The target is a DUF1653 domain-containing protein from a Candidatus Sungbacteria bacterium, and the sequence used may be a single domain of it.

Target sequence: MDKIKPGVYRHYKGREYDVYGEVTSSSNRDAASTFIIIYRPRYGDKKLTSRPKDEFLEKILVDDATVPRFIFVREFDDPCLISLAKFFTS

Starting minibinder sequence: GRVYRVHQMTPDRIEAVEVPPGASPRDELDLESAARAVFRAFPEARRVFERERLRLRLARSESGLFLLLTRDGGRHIRNLFVLEPVEAAAQ

Computed backbone of the complex, before any changes:
Amino acid sequence: MDKIKPGVYRHYKGREYDVYGEVTSSSNRDAASTFIIIYRPRYGDKKLTSRPKDEFLEKILVDDATVPRFIFVREFDDPCLISLAKFFTS
Amino acid sequence: GRVYRVHQMTPDRIEAVEVPPGASPRDELDLESAARAVFRAFPEARRVFERERLRLRLARSESGLFLLLTRDGGRHIRNLFVLEPVEAAAQ
């Protein structure tokens, strides 16, 4: 099973993001990916964003090492986020 | 008809409003019906949608139905709504 785990992730540059889960988009204009990841930074304006799942899971070359763009850090501990995340993973 | 609990996700919080059953006989929401339920629950969202010329997108997970108000070709999600069906107590 390759579903994205909801929780706090760390971007390879060090900043943290709340990742809620994956959804299928019903838009047929974008032929790239049927799954998108719904997430937001834990910093700044916390703007809600989507990114294709394959791009989210992509590995990045950093100083001759290949690292994940995002690494799971921990599960949500806020009850509101836990409840919300259940709609994405069932 | 079904009752839905519509959740709105904003940068600061998650809030929910229950929407009583509509006149629709359908068991499954489509884009138009989902938008109607969301805008009934959150009338300010309709104003934002129109003022900012956002686009509507219906999305799904294994157990969730989502209405997205999007900008910038879909990458920016201005508003996200979850439509949660609420089972009647007798069922």

All structures and effects described here come from computation, and none has been measured by experiment.

The first mutant carries I77V. Binder Ile77 rests against target Ile38, Leu48, Thr49 and Ser50, and its backbone hydrogen-bonds to that of Leu48. Against the baseline, which is the starting design, I77V likely loses on predicted binding. Valine keeps the backbone bond and still touches Leu48 and Thr49, but no longer reaches Ile38 or Ser50. Being one carbon shorter, it probably leaves this site underfilled, and the edit is dropped.

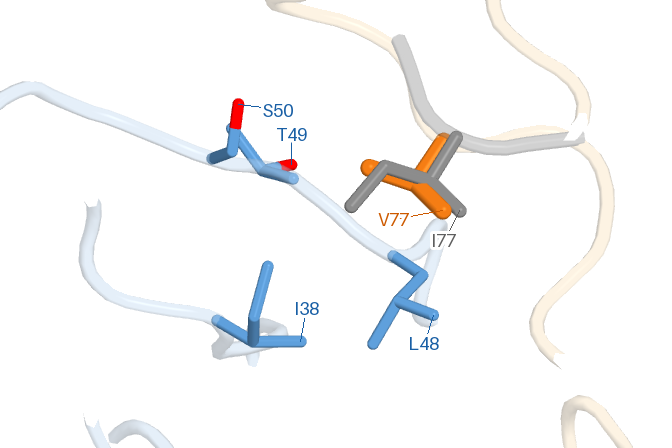
I77V is shown with target Ile38, Leu48, Thr49 and Ser50, with the old side chain in gray, the new one in orange and target residues in blue. Here and below, any dashes link polar atoms that lie close in one sampled model; the text follows the consensus of the predictions, so the two can differ.

R75N changes a loop arginine that pairs with the backbone of target Ser50 and forms a salt bridge with Glu55, while lying near the like-charged Arg51. No effect on affinity is expected, and the baseline stands. Asparagine keeps the backbone pairing and adds contact with Ser50, although binder Gly74 and Ile77 lose theirs. Removing the charge ends both an attraction and a repulsion, which may roughly cancel.

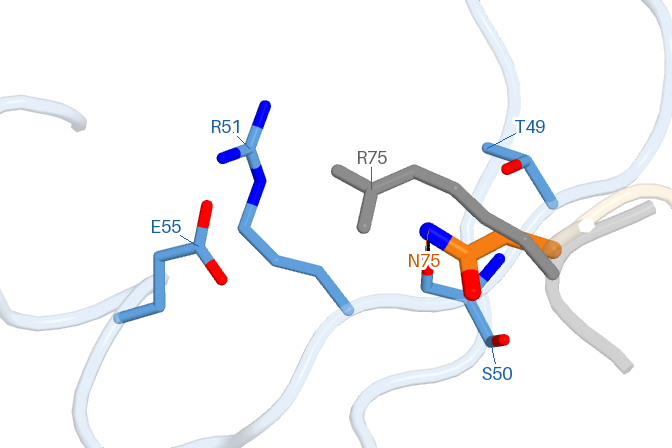
R75N is shown with target Thr49, Ser50, Arg51 and Glu55.

R57I replaces a strand arginine that only grazes target Ser27. If tested, this mutant should come out level with the baseline, so it is not adopted. Isoleucine brushes Ser25 and Ser27 without settling against either, which suggests that the position is too peripheral to contribute much.

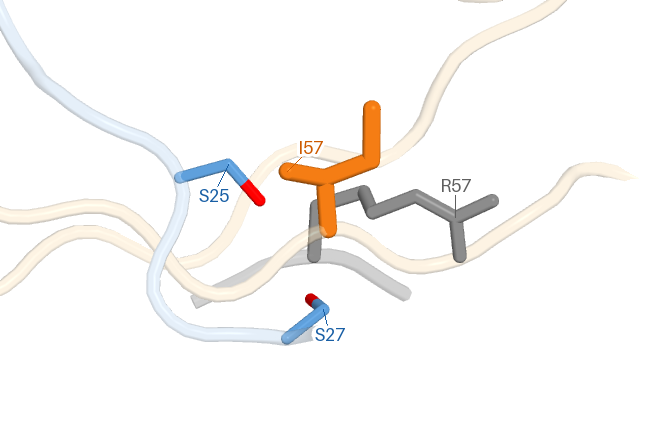
R57I is shown with target Ser25 and Ser27.

In H7E+S63G, the histidine removed lies against target Phe87, and the serine makes faint contact with Lys86, Phe87 and Ser90. The pair is predicted to bind less well than the baseline and is set aside. Glu7 finds no stable partner, Gly63 skims the target from Phe87 to Ser90, and binder Glu62 loses its hydrogen bond to Ser90. Lost contact with Phe87 or a more flexible loop could be responsible, but the edits cannot be separated here.

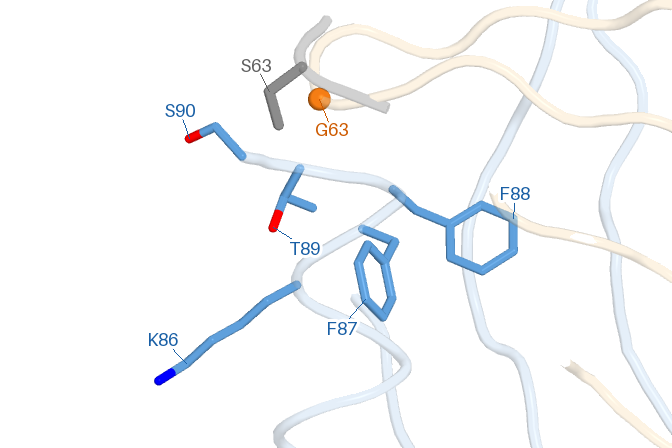
S63G is shown with target Lys86, Phe87, Phe88, Thr89 and Ser90.

L58I alters a strand residue that holds target Ser26 through backbone hydrogen bonds. The predicted effect on affinity is neutral, and Leu58 stays. Isoleucine preserves the backbone-to-backbone pairing, though a further bond to Ser26 is lost. Because this contact runs through the main chain, a similar side chain can probably support it about as well.

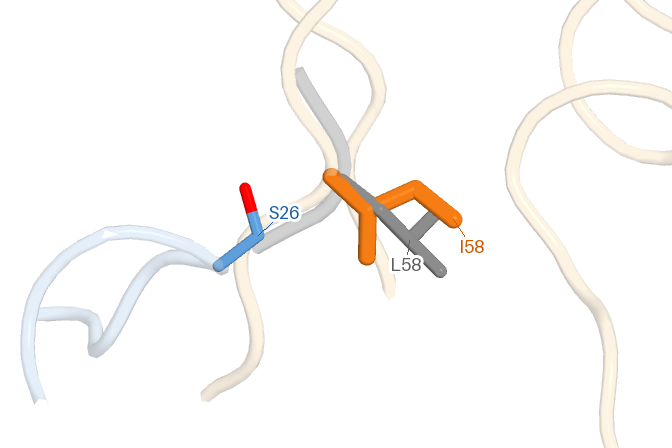
L58I is shown with target Ser26.

H7E+H76E replaces the histidines that touch target Phe87 and Lys47, respectively. In a test, this mutant should fall far behind the baseline, and it is discarded. It cannot be placed on the target with confidence, so there are no new contacts to interpret. Glutamate might seem a natural partner for Lys47, but any such attraction is evidently not enough in this combination.

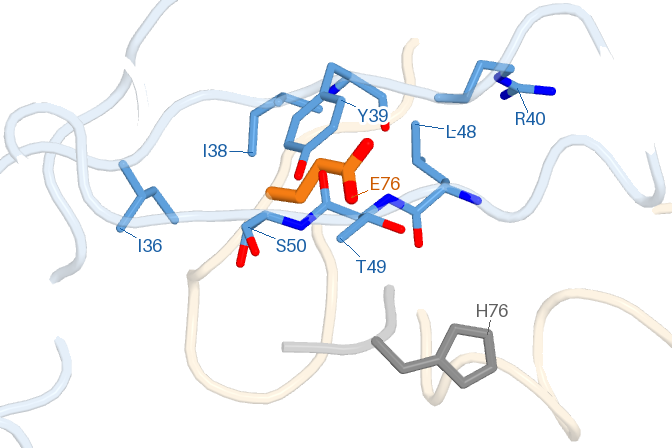
H76E is overlaid on the baseline pose, with target residues including Ile38, Arg40, Leu48, Thr49 and Ser50.

E62Y removes a loop glutamate that forms a salt bridge with target Lys3 and a hydrogen bond with Ser90. Against the baseline, it is expected to lose heavily on binding and is not kept. No reliable binding arrangement emerges. Tyrosine cannot supply the charge that pairs with Lys3, and its ring may fit poorly beside the target's chain ends.

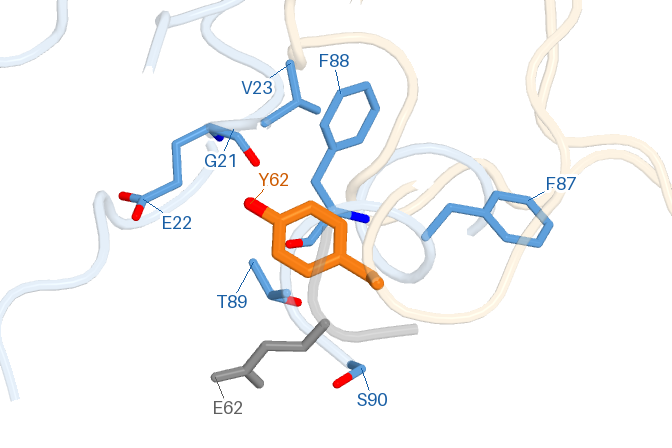
E62Y is overlaid on the baseline pose, with target residues including Glu22, Val23, Phe87, Phe88 and Ser90.

E84M changes a strand glutamate that leans on target Phe87. The expected effect on affinity is strongly detrimental, so the baseline is unchanged. The position of the binder on the target becomes uncertain. Methionine would ordinarily suit an aromatic neighbor, and the known contacts do not explain the loss.

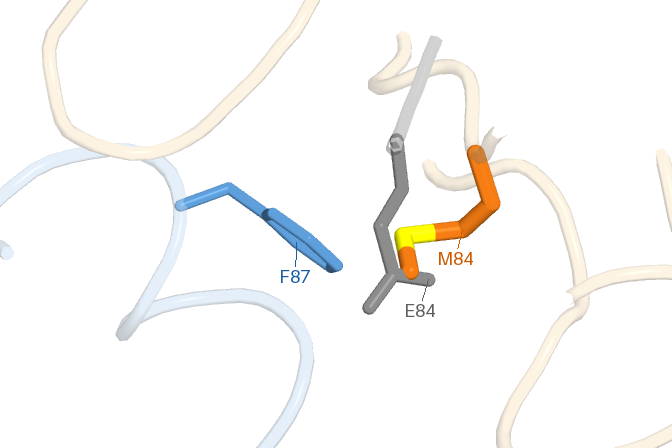
E84M is overlaid on the baseline pose, with target Phe87.

R57S+A59D combines an edit at the arginine that skims target Ser27 with one at an alanine set against Val23. If tested, it should come out far behind the baseline, and neither edit is retained. The model gives no dependable complex. Aspartate is the likelier cause, since it would press a charge against a nonpolar side chain and position 57 tolerates isoleucine, but neither edit is examined alone.

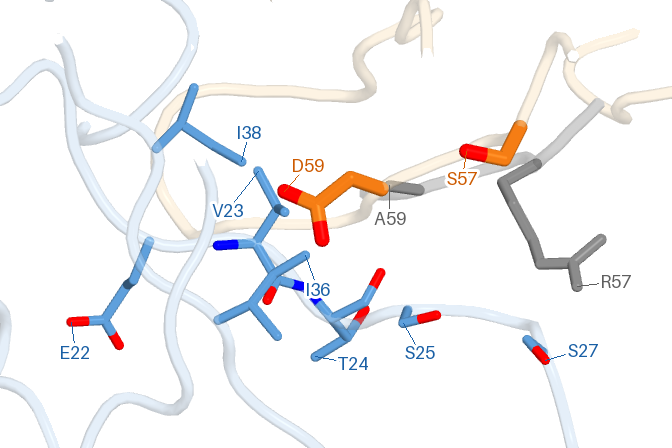
R57S+A59D is overlaid on the baseline pose, with target residues including Glu22, Val23, Thr24, Ser25 and Ser27.

E62D+I77M edits the glutamate that engages target Lys3 and Ser90, along with the isoleucine seated among Ile38, Leu48, Thr49 and Ser50. This mutant is predicted to bind far more weakly than the baseline and is dropped. Its placement is unresolved. Aspartate keeps the charge but may be too short to reach Lys3, while flexible methionine may not reproduce the branched shape of isoleucine. Either could account for the result.

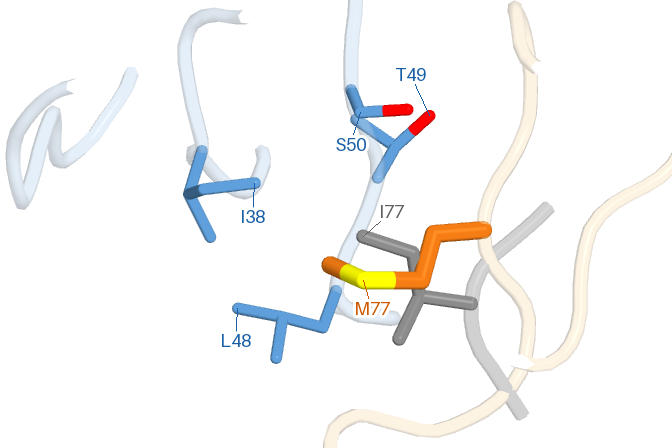
I77M is shown with target Ile38, Leu48, Thr49 and Ser50.

I14W+E84F introduces aromatic rings in place of an isoleucine that touches target Cys80 and Leu84 and the glutamate next to target Phe87. The predicted effect on affinity is detrimental, and the pair is not carried forward. Trp14 and Phe84 meet the same partners as the residues they replace. The added bulk reaches nothing new, but the contacts do not reveal which edit is costly.

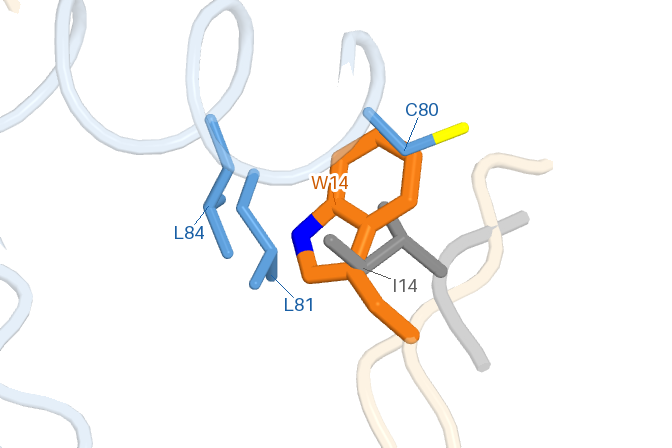
I14W is shown with target Cys80, Leu81 and Leu84.

V82R lengthens a strand residue that rests on target Phe87. If tested, it should come out ahead of the baseline, and it becomes the new baseline. Arginine stays against Phe87 and adds a hydrogen bond to its backbone. Binder Met9 gains contact with Phe87 and Phe88, and Ile14 with Phe87, while Ser61 and Gly64 give up their hydrogen bonds to Phe87 and Glu62 its bond to Ser90. Arginine probably suits this helix end because its stem can cover the ring while its tip bonds to the main chain.

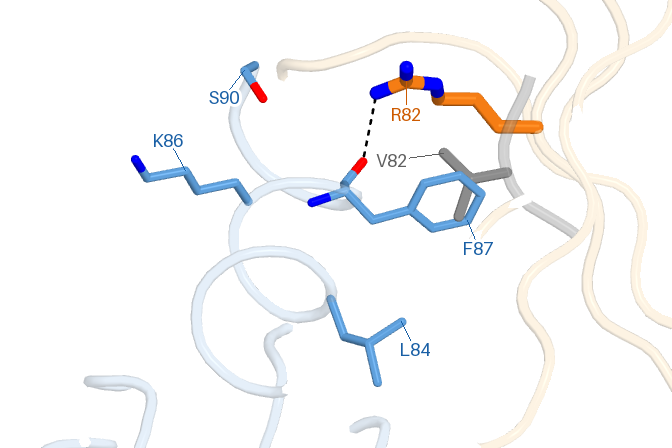
V82R is shown with target Leu84, Lys86, Phe87 and Ser90.

M9Y replaces a methionine that now lies among target Tyr20, Leu84, Phe87 and Phe88. Against the baseline, it likely loses by a wide margin, and Met9 is retained. Of these partners tyrosine keeps only Leu84, while binder His7 loses Phe87 and Ile14 loses both Leu84 and Phe87. A rigid ring with a polar tip apparently cannot follow the contours that methionine fills, and so disturbs the surrounding hydrophobic cluster.

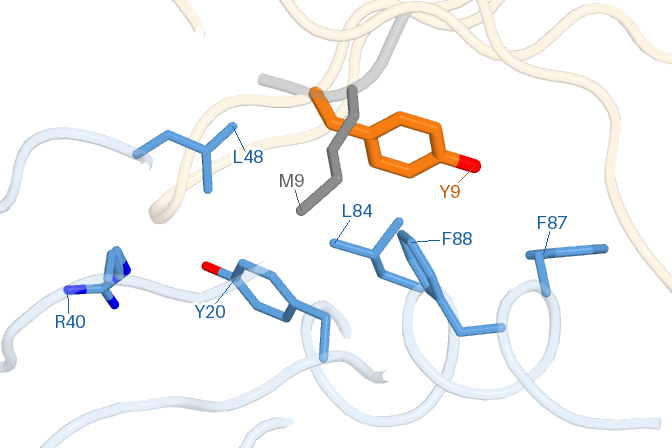
M9Y is shown with target Tyr20, Arg40, Leu48, Leu84, Phe87 and Phe88.

H7E+P11L changes the histidine against target Phe87 and a loop proline that makes only light contact with Arg40, Cys80 and Leu84. The expected effect on affinity is beneficial, and both edits join V82R in the baseline. Glu7 maintains contact with Phe87, Leu11 settles against Arg40 and Lys46, and binder Arg82 gains a hydrogen bond to the backbone of Ser90. Leucine plausibly covers the nonpolar stems of the two basic residues. Neither edit can take the credit alone, and the earlier losses with H7E involve other partner edits and a baseline without Arg82.

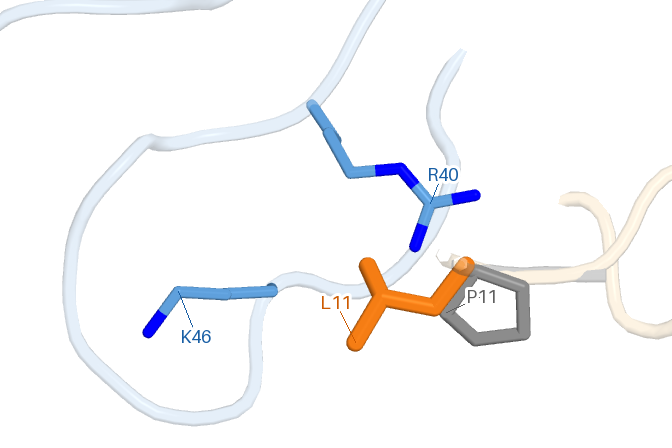
P11L is shown with target Arg40 and Lys46.

F66N removes a phenylalanine that spans target Val23, Phe87 and Phe88. In a test, it should finish far behind the baseline, so Phe66 stays. The mutant has no well-defined place on the target. A small polar amide would probably leave a gap among these nonpolar residues, where the ring links a target strand to the terminal helix.

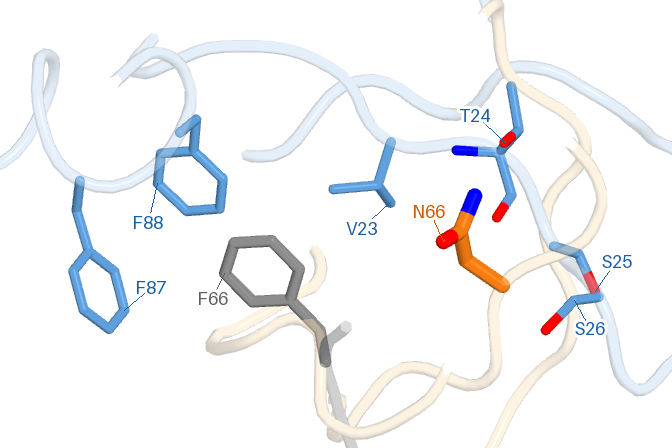
F66N is overlaid on the baseline pose, with target residues including Val23, Phe87 and Phe88.

R57Q+R82K edits the arginine that brushes target Ser25 and Ser27, and the one that covers Phe87 and bonds to the backbones of Phe87 and Ser90. The pair is expected to lose to the baseline on binding and is not adopted. Gln57 just reaches Ser25. Lys82 keeps its interactions with Phe87 but not the bond to Ser90, and binder Ser63 loses contact with Phe88. The broader head of arginine may be needed to bridge both backbone sites, although a contribution from R57Q cannot be excluded.

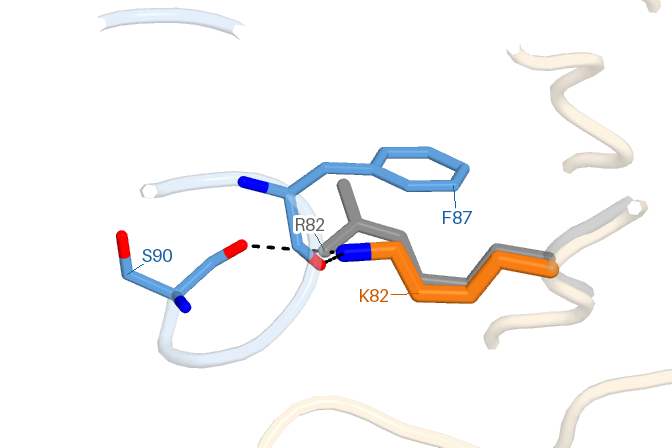
R82K is shown with target Phe87 and Ser90.

E7Y+S61V replaces the glutamate beside target Phe87 and a serine that now hydrogen-bonds to the backbone of Phe88. The predicted effect on affinity is unfavorable, and the baseline stands. Tyr7 still touches Phe87, and Val61 meets Val23 and Phe88 but has no hydroxyl with which to keep the bond. Binder Met9 also loses contact with Tyr20 and Phe88. The new nonpolar contact seemingly does not repay these losses, whichever edit causes the shift at Met9.

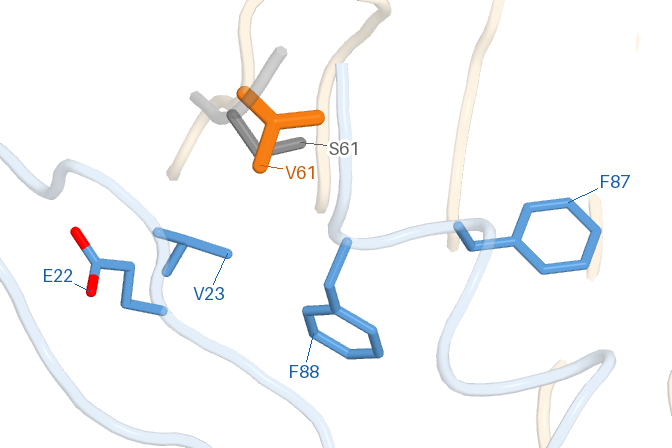
S61V is shown with target Glu22, Val23, Phe87 and Phe88.

E7R reverses the charge of the glutamate that lies against target Phe87. If tested, it should come out far behind the baseline, and it is discarded. Arginine still touches Phe87, but binder Met9 loses contact with Tyr20, Leu11 with Lys46, and Ile14 with Leu84. The cost thus appears indirect, perhaps because a long, positive side chain displaces this part of the binder.

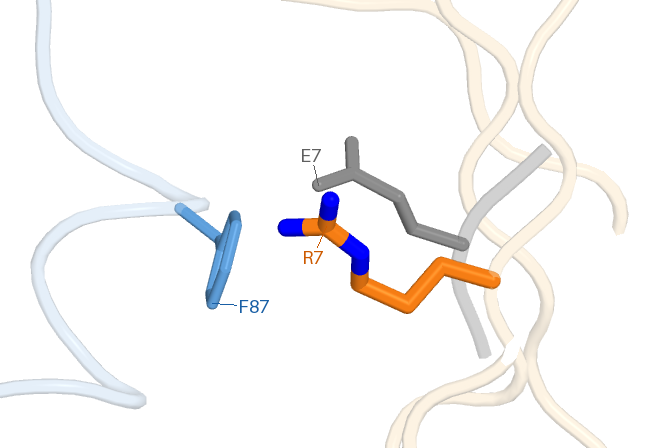
E7R is shown with target Phe87.

The best design overall is H7E+P11L+V82R, which forms a confidently modelled interface and is predicted to bind far better than the starting design.

Final sequence: GRVYRVEQMTLDRIEAVEVPPGASPRDELDLESAARAVFRAFPEARRVFERERLRLRLARSESGLFLLLTRDGGRHIRNLFRLEPVEAAAQ

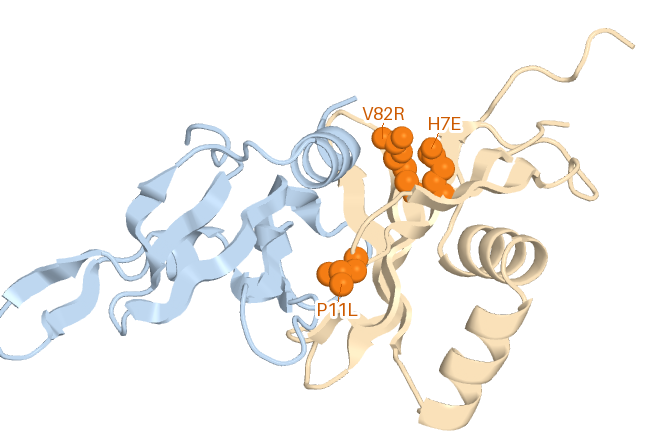
The final complex is shown with the target in pale blue, the binder in pale orange and the side chains that differ from the start as orange spheres.

The predictions favor a binder that closely covers target Phe87 and Phe88 and their nonpolar neighbors Tyr20, Val23, Leu48 and Leu84. This surface is served by a flexible methionine at binder position 9, an aromatic ring at 66, isoleucine at 14, leucine at 80 and a small alanine at 59. At position 77, isoleucine is preferred for reaching target Ile38 while its backbone pairs with Leu48. Binder Arg60 and Arg75 add backbone pairing with target Thr24 and Ser50.

Around this core, the predictions favor arginine at binder position 82 and serine at 61 for bonding to the backbone at the target's C-terminal end, and glutamate at 62 for the salt bridge with target Lys3. Glu7 and Leu11 are favored as a pair, with the leucine lying along target Arg40 and Lys46, and binder Glu84 is best left in place. Positions 57, 58 and 75 accept the single edits tried without predicted gain. The changes to avoid are tyrosine at 9 or 62, a small polar residue at 66, a shorter side chain at 77, methionine at 84, arginine at 7 and, less certainly, a charge at 59.